Researcher: The target is a SnoaL-like domain-containing protein from the Terrabacteria group, possibly just one domain of it: MQNAEIFRTYLARFTSGDREGAAELLTEDFRFHGPMLQSEGKAAFLEGSAGLCPIMRGADVHRQWEAGDEVCSIYDFKIETSAGVSSIAMAEWTTFRDGKLAAARLIFDTAAMSALQPST

The starting binder is a nanobody: QVQLVESGGGLVQVGGSLRLSCVVSGSVDFILLMGWYRQAPGKRREMVADINFLDVTVYAGSVKGRFTISRDNAKKTSYLQMNNVKPEDTGVYYCRLIARNIYWGQGTQVTVSS

A model of the two together, with the target as the first chain:
């Protein structure tokens, strides 16, 4: 399976709240770096991202590039808010090892995310 | 420097109520998740309640219906309202913040007496 396909599978599991299924595709030493979370190790990442589970509503992957053990993905991350489902554009650079995600760097506009808070 | 300051712990009778507070001091850009964890002697630290940046809450089954988490964005504060407390609620209660990094408070003791 191409690493780009593994990322799509991981992202679908992650954004649907299938925590165990998403975790199966991460290495134990998985590193995550994004604007709102930094974590070292799979357990810390799962802990740090747990607050998103009730509000995630999937993702739409638009483009991917794969080079060796790296994949870059452009997707819309969908979040349920009081005003309905909103989308946040994301770029994610992932590195793979033995068919699992070993590292991810996430990039998105934090002002767009902050605007979703309850007084919106 | 981010610090979490818990308050409101103490002695409470079975069936009574207690309110814990956690104030974030220091500069944070975005609070993704605030929560409360607890640890009884000889047991692992366990999640009690979480509240995310959209005010969606999650509770441990053992406290659902008895405890309520809330937050005040302007004061950068979370609260844990503990009602109808039981002896098994005794332990050290820790505030946890996720705001880019994961931060923990020092803990506040809650003791439920019969």
């Amino acid at each position: 399976m191409q690493n780009a396909e593994i990322f799509r599978t991981y992202l679908a599991r992650f954004t649907s709240g299938d925590r165990e299924g998403a975790a199966e595709l991460l290495t134990e030493d998985f590193r995550f770096h994004g604007p709102m979370l930094q974590s070292e190790g799979k357990a810390a990442f799962l802990e740090g991202s747990a607050g998103l589970c009730p509000i995630m509503r999937g993702a739409d992957v638009h483009r991917q590039w794969e080079a060796g053990d790296e994949v870059c993905s452009i997707y819309d991350f969908k979040i349920e808010t009081s005003a309905g489902v909103s989308s946040i554009a994301m770029a994610e650079w992932t590195t793979f090892r033995d068919g699992k995600l070993a590292a991810a760097r996430l990039i998105f506009d934090t002002a767009a995310m902050s605007a979703l808070q309850p007084s919106t | 420097q981010v610090q979490l300051v818990e308050s409101g712990g103490g002695l409470v009778q079975v069936g009574g109520s207690l309110r814990l507070s956690c104030v974030v001091s220091g500069s944070v850009d975005f609070i993704l998740l605030m929560g409360w964890y607890r640890q009884a002697p000889g047991k692992r630290r366990e999640m009690v309640a979480d509240i995310n940046f959209l005010d969606v809450t999650v509770y441990a089954g053992s406290v659902k219906g008895r405890f309520t988490i809330s937050r005040d964005n302007a004061k950068k504060t979370s609260y844990l309202q503990m009602n109808n407390v039981k002896p098994e609620d005794t332990g050290v209660y820790y505030c946890r913040l996720i705001a880019r990094n994961i931060y923990w408070g020092q803990g506040t003791q809650v003791t439920v007496s019969s």

Where does it sit?

Modeller: Against a helical stretch of the target from A44 to I55, the loop and strand from P35 to S39, and a patch around M113, L116 and Q117. Numbering runs sequentially along each chain, with no antibody scheme. All structures and binding effects here are computed, and none is measured. Each round makes replacements in the binder and is compared with the parent sequence, the best design up to that point.

Researcher: Do N52S and V58S together, in CDR2, favour binding or disfavour it?

Modeller: They strongly disfavour it, by prediction. In the parent, binder N52 hydrogen-bonds to the backbone of target G51, and binder V58 rests on target P54. The variant has no reliable pose. Serine may be too short for the first job and too polar for the second, but this round cannot separate them.

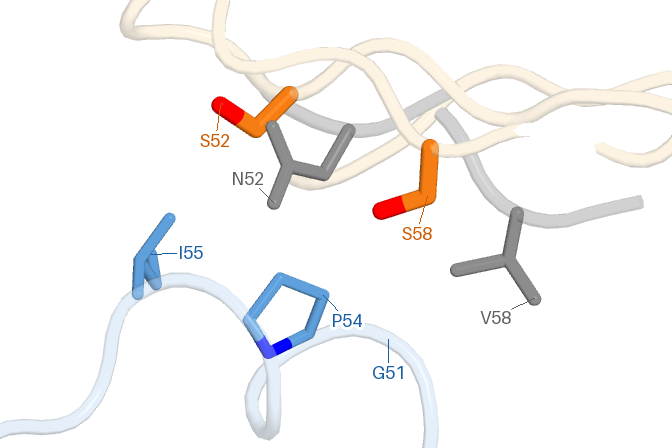
N52S and V58S near target G51, P54 and I55, with old side chains gray, new ones orange and target residues blue. In every panel, a dashed line is a polar contact in that particular model; only those that persist from model to model count as bonds in the text.

Researcher: Would you expect A99I with R100K, in CDR3, to help the binder engage the target?

Modeller: No, they should hinder engagement. Binder A99 grazes target M36, while I99 finds no lasting contact. Binder R100 makes backbone-to-backbone hydrogen bonds with target M36 and Q38, and K100 keeps only the Q38 bond and packing. Binder I102 gains contact with target E47, but the loosened backbone pairing may matter more.

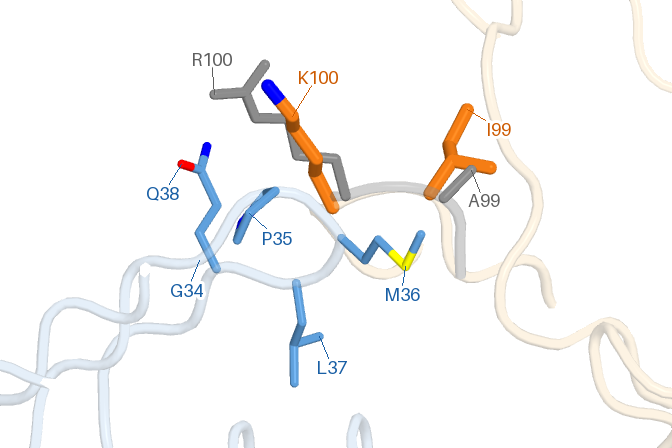
A99I and R100K beside target M36, L37 and Q38.

Researcher: If R100Q and N101L went in, would the complex be more or less stable?

Modeller: About equally stable, as modelled. Binder Q100 keeps both backbone bonds, shifts its packing from target Q38 to M36 and adds a hydrogen bond to the backbone of target P35. Binder L101 gives up asparagine's hydrogen bond to target Q38. Gains and losses may cancel, and the parent stays.

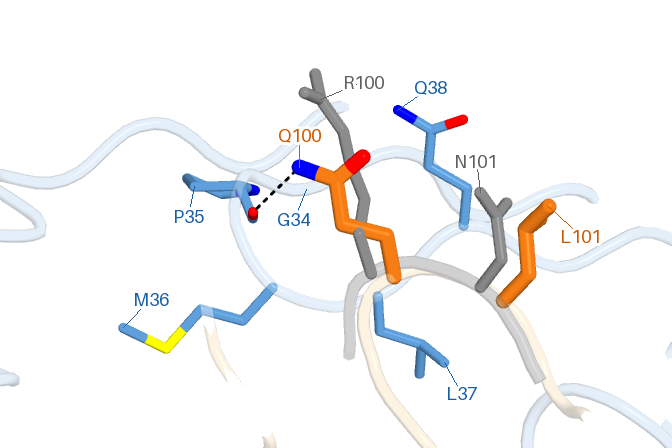
R100Q and N101L beside target P35, M36 and Q38.

Researcher: What's the effect on binding of L32E, in CDR1, with F53S, in CDR2?

Modeller: Strongly negative in the prediction. Binder L32 lies against target L52, and binder F53 against target I55, M113 and Q117. With both changed, no dependable pose emerges. A charge and a small hydroxyl are plausibly poor partners for this largely nonpolar surface.

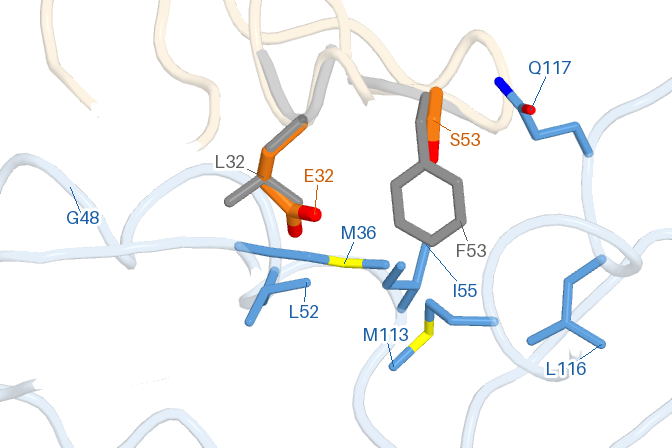
L32E and F53S, laid onto the parent's pose, near target L52, I55, M113 and Q117.

Researcher: Does F53S alone favour binding or disfavour it?

Modeller: It is predicted to disfavour it heavily. Serine only brushes target I55 and Q117, and the binder shifts. Binder L54 loses target L116 and Q117, and binder V56 loses target I55. New contacts form with target E47, A50 and L52, evidently without compensating. I infer that the phenyl ring anchors CDR2 and holds its neighbours in place.

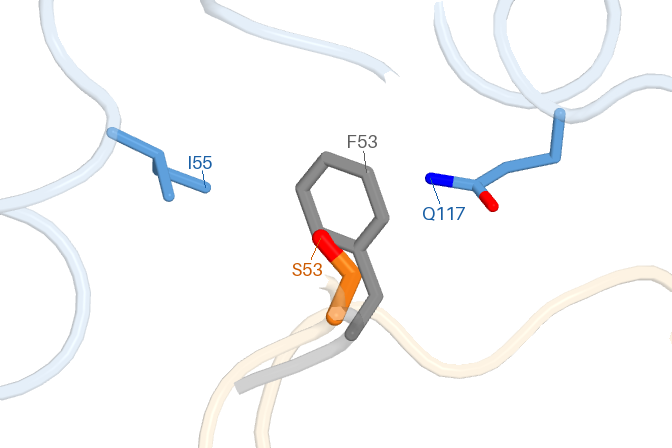
F53S near target I55 and Q117, with the old binder laid onto the new pose.

Researcher: Would you expect F30Y, in CDR1, with L54N, in CDR2, to help?

Modeller: No, they should hinder engagement severely. In the parent, binder F30 sits on target M36, M113 and S114, and binder L54 on target I55, L116 and Q117. The variant cannot be placed with confidence. Both replacements add polarity to hydrophobic contacts, so either could be responsible.

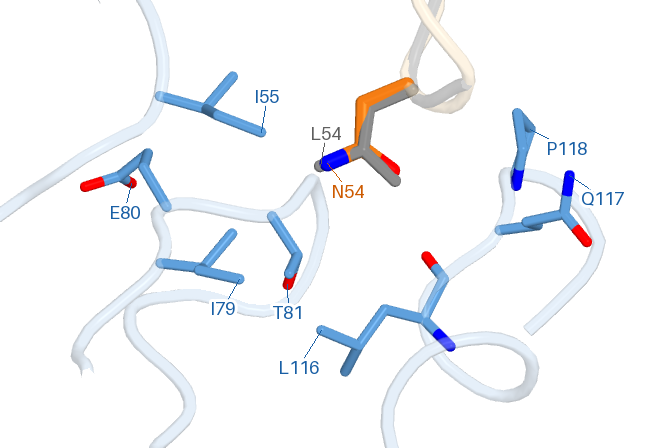
L54N, laid onto the parent's pose, near target I55, L116 and Q117.

Researcher: With just N52A, would the complex be more or less stable?

Modeller: Much less stable, the prediction says. Alanine's side chain cannot make the hydrogen bond from binder N52 to the backbone of target G51, and no convincing pose remains. Glycine leaves the target's backbone accessible, and the asparagine amide seems to use that opening to position CDR2.

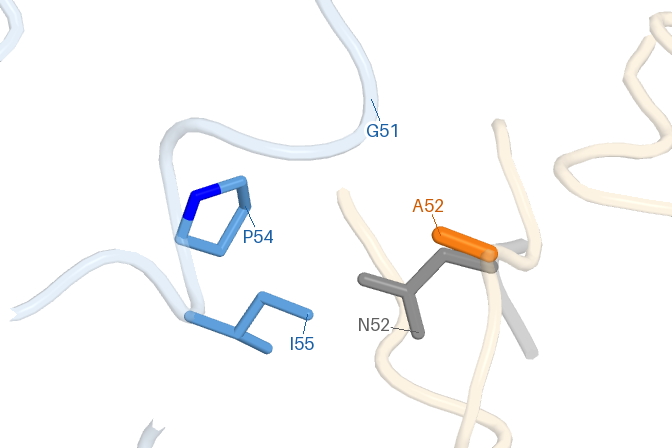
N52A near target G51, P54 and I55.

Researcher: What's the effect of F30Y by itself?

Modeller: Neutral, as computed. Binder Y30 keeps target M36 and trades M113 and S114 for packing and a hydrogen bond with target T110. Binder R100 also bonds to the backbone of target P35, and binder I102 reaches target E47, yet the parent stays. Since tyrosine is tolerated, L54N becomes the likelier culprit in the earlier pair.

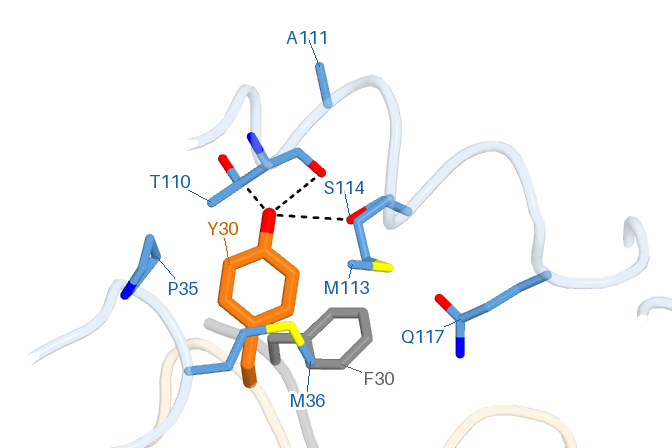
F30Y near target M36, T110, M113 and S114.

Researcher: Does N52G with R96E, in CDR3, favour binding or disfavour it?

Modeller: The pair is predicted to disfavour it. Binder G52 loses the bond to target G51, and binder E96 turns a salt bridge with target E47 into a meeting of like charges. Other contacts reshuffle, with binder L33 leaving target G51. Either replacement could cost something, though the contacts don't explain why a pose survives here and not with N52A.

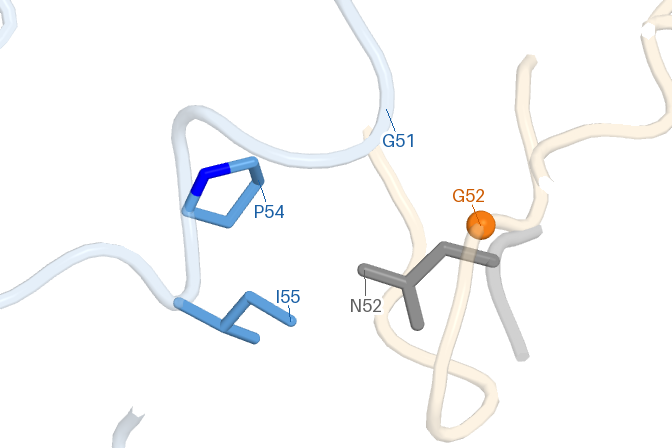
N52G near target G51, P54 and I55.

Researcher: Would you expect A99V with R100I to help engagement?

Modeller: No, they should hinder it greatly. Binder V99 only skims target M36 and L37, and binder I100 holds target Q38 but loses the backbone bond to M36. Both pairs that enlarge A99 lose that bond, so crowding at 99 is a possibility, though neither isolates it.

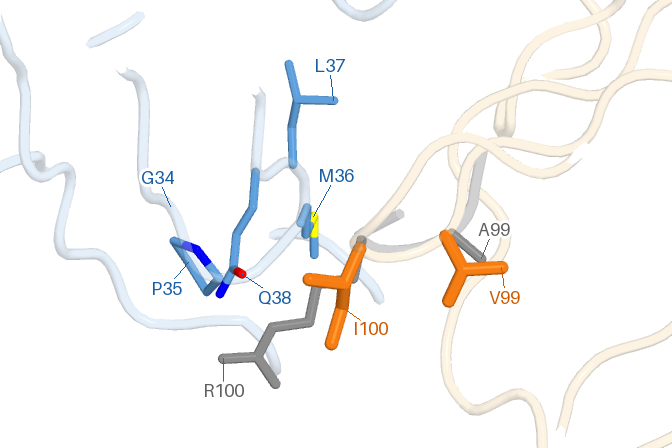
A99V and R100I beside target M36, L37 and Q38.

Researcher: If L32P and N52Y went in, would the complex be more or less stable?

Modeller: Far less stable, by prediction. No trustworthy pose is found to compare with binder L32 on target L52, or binder N52 bonded to target G51. Proline may distort CDR1, and tyrosine is a poor stand-in for a compact amide. Their shares are unknown.

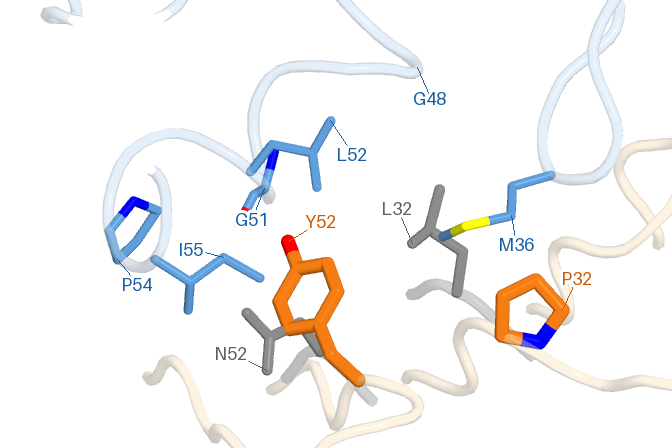
L32P and N52Y near target G51, L52 and I55.

Researcher: What's the effect of I98H, in CDR3?

Modeller: Strongly negative, as modelled. Binder I98 lies against target G48. Histidine keeps that contact and adds a hydrogen bond to the G48 backbone, and binder R96 gains packing on target E47. However, binder R100 loses its backbone bond to target M36. The ring may be too large, nudging the loop out of line.

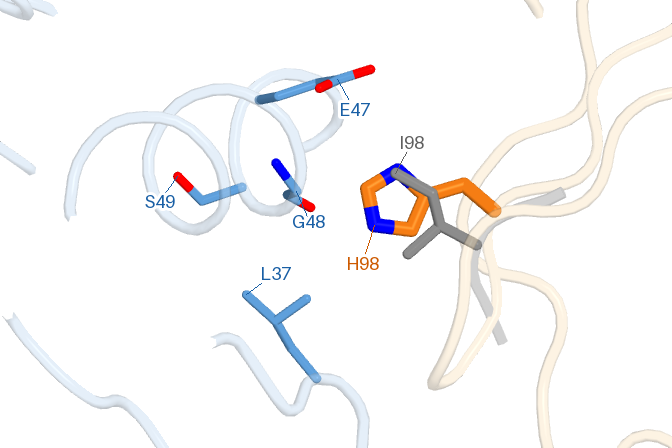
I98H near target L37, E47 and G48.

Researcher: Does I98Y favour binding or disfavour it?

Modeller: It is predicted to disfavour it sharply. Binder Y98 keeps target G48 and adds target L37, so the contacts alone don't explain the drop. With histidine, it suggests that rings fit this spot badly.

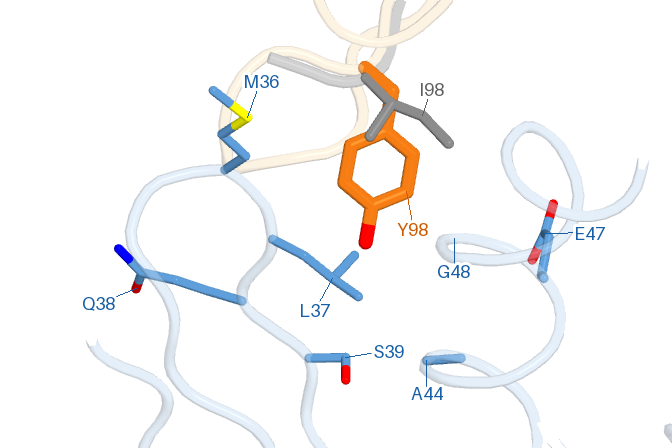
I98Y near target L37, A44 and G48.

Researcher: Would you expect I98V with R100V to help?

Modeller: Yes, they should help, and this becomes the parent sequence. Binder V98 rests on target L37 instead of G48, and binder V100 keeps both backbone bonds and the packing on target Q38. Binder L32 gains target M36, while binder R96 loses its salt bridge with target E47. Smaller side chains may let CDR3 settle better, though neither replacement can take the credit alone.

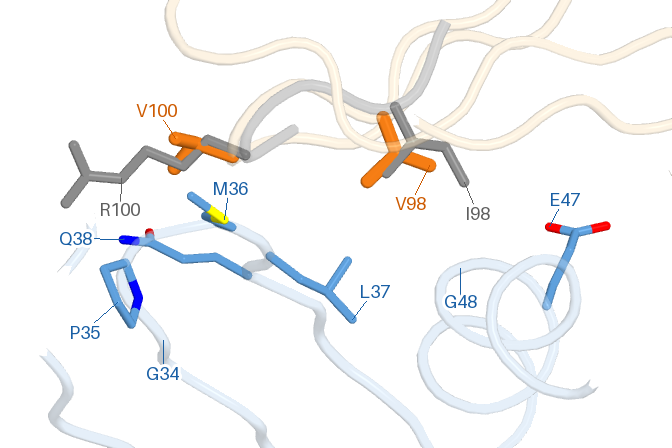
I98V and R100V near target M36, L37, Q38 and G48.

Researcher: If V100R and N101R went into that parent, would the complex be more or less stable?

Modeller: Less stable, in the prediction. The restored binder R100 keeps the backbone bonds but lacks valine's packing on target Q38. Binder 101 only grazes Q38, as asparagine or arginine. The lost packing or two adjacent positive charges could be the cost, and the valines stay.

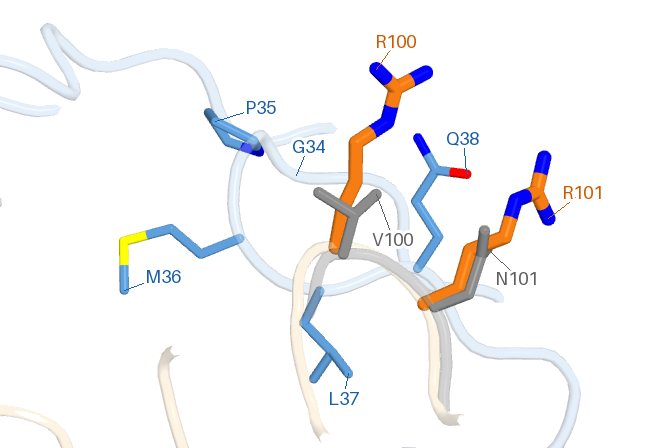
V100R and N101R beside target M36, L37 and Q38.

Researcher: What's the effect of R96H with V98T?

Modeller: Positive, as computed, and both carry forward. Binder R96 now only brushes target E47 and G48, and H96 still brushes E47, so little is given up. Binder T98 keeps target L37 and adds a hydrogen bond to the backbone of target G48. Binder D50 also bonds to the backbone of target G51, and binder I102 meets target G48. Threonine plausibly offers the bond seen with H98 at valine's size, but its share is not isolated.

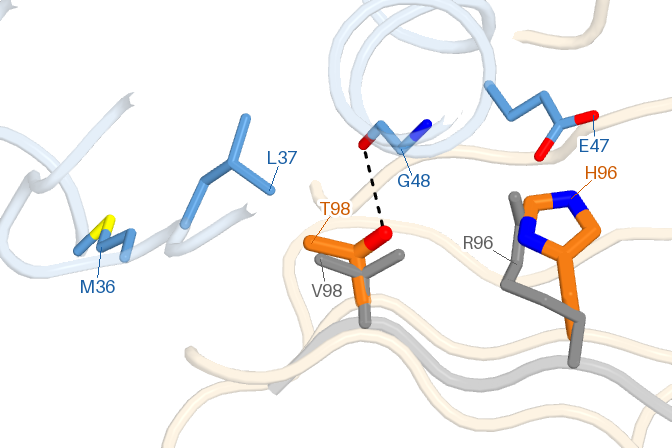
R96H and V98T near target L37, E47 and G48.

Researcher: Does V58Y favour binding or disfavour it?

Modeller: It is predicted to favour it, and joins the parent sequence. Binder V58 touches only target P54, whereas tyrosine spreads across target A50, G51, C53 and P54. Those small residues appear to offer a shallow surface that suits a flat ring.

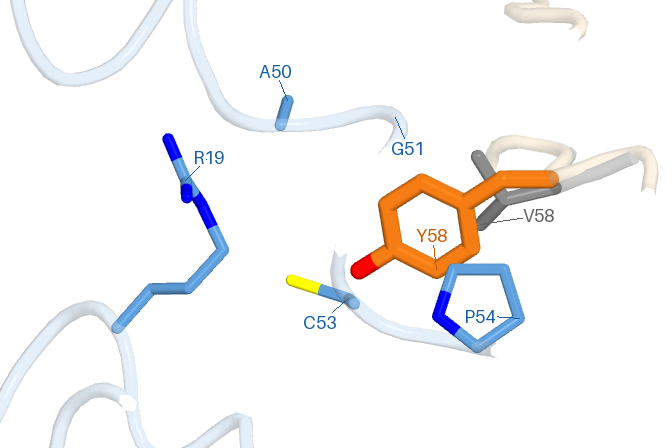
V58Y near target A50, G51, C53 and P54.

Researcher: Would you expect T57F, in CDR2, with T98R to help?

Modeller: No, they should hinder engagement badly. In the parent, binder T57 just grazes target P54, while binder T98 contacts target L37 and bonds to G48. The variant has no credible pose. A long arginine would fit the pattern of bulk faring poorly at 98, but F57 may contribute.

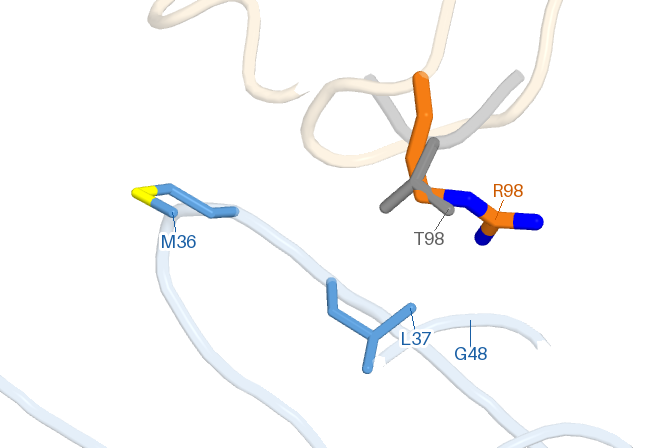
T98R near target M36, L37 and G48.

Researcher: Which design is best overall?

Modeller: The one carrying V58Y, R96H, I98T and R100V relative to the start. It is predicted to bind far better, with a confidently modelled interface: QVQLVESGGGLVQVGGSLRLSCVVSGSVDFILLMGWYRQAPGKRREMVADINFLDVTYYAGSVKGRFTISRDNAKKTSYLQMNNVKPEDTGVYYCHLTAVNIYWGQGTQVTVSS

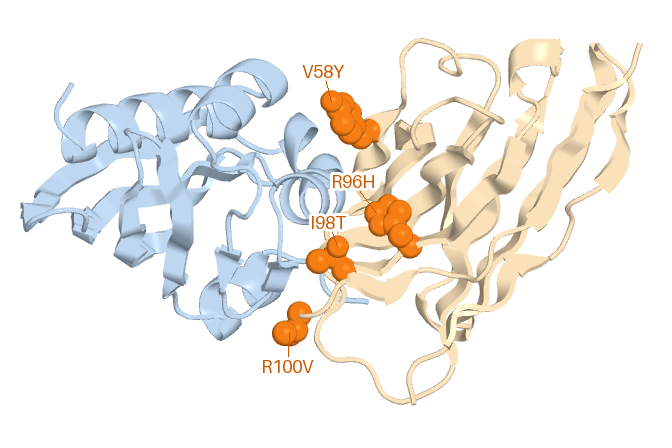
The whole final complex, with the target pale blue, the binder pale orange and the side chains that differ from the start as orange spheres.

Researcher: So what does this target want from a binder?

Modeller: The predictions favour a hydrophobic CDR2 guided by a hydrogen bond. Binder F53 and L54 cover the target patch of I55, M113, L116 and Q117, binder N52 bonds to the backbone of target G51, and a ring at binder 58 lies across target A50 to P54. In CDR1, either phenylalanine or tyrosine suits binder 30, and binder L32 supplies nonpolar contact with target M36 and L52.

In CDR3, they favour a small branched residue at binder 98, with threonine serving both target L37 and the G48 backbone. Binder 100 should keep its backbone paired with target M36 and Q38, as valine does in the best design. Binder 96 need not form a salt bridge. In the final model, target E47 is met by the binder's framework residues Y37, R45 and W104.

The predictions argue against replacing binder N52, shrinking F53 or putting a ring at 98. Less certainly, because these changes come only in pairs, they argue against polar residues at binder 32 or 54, proline at 32, serine at 58, an acid at 96, arginine at 98 and larger residues at 99.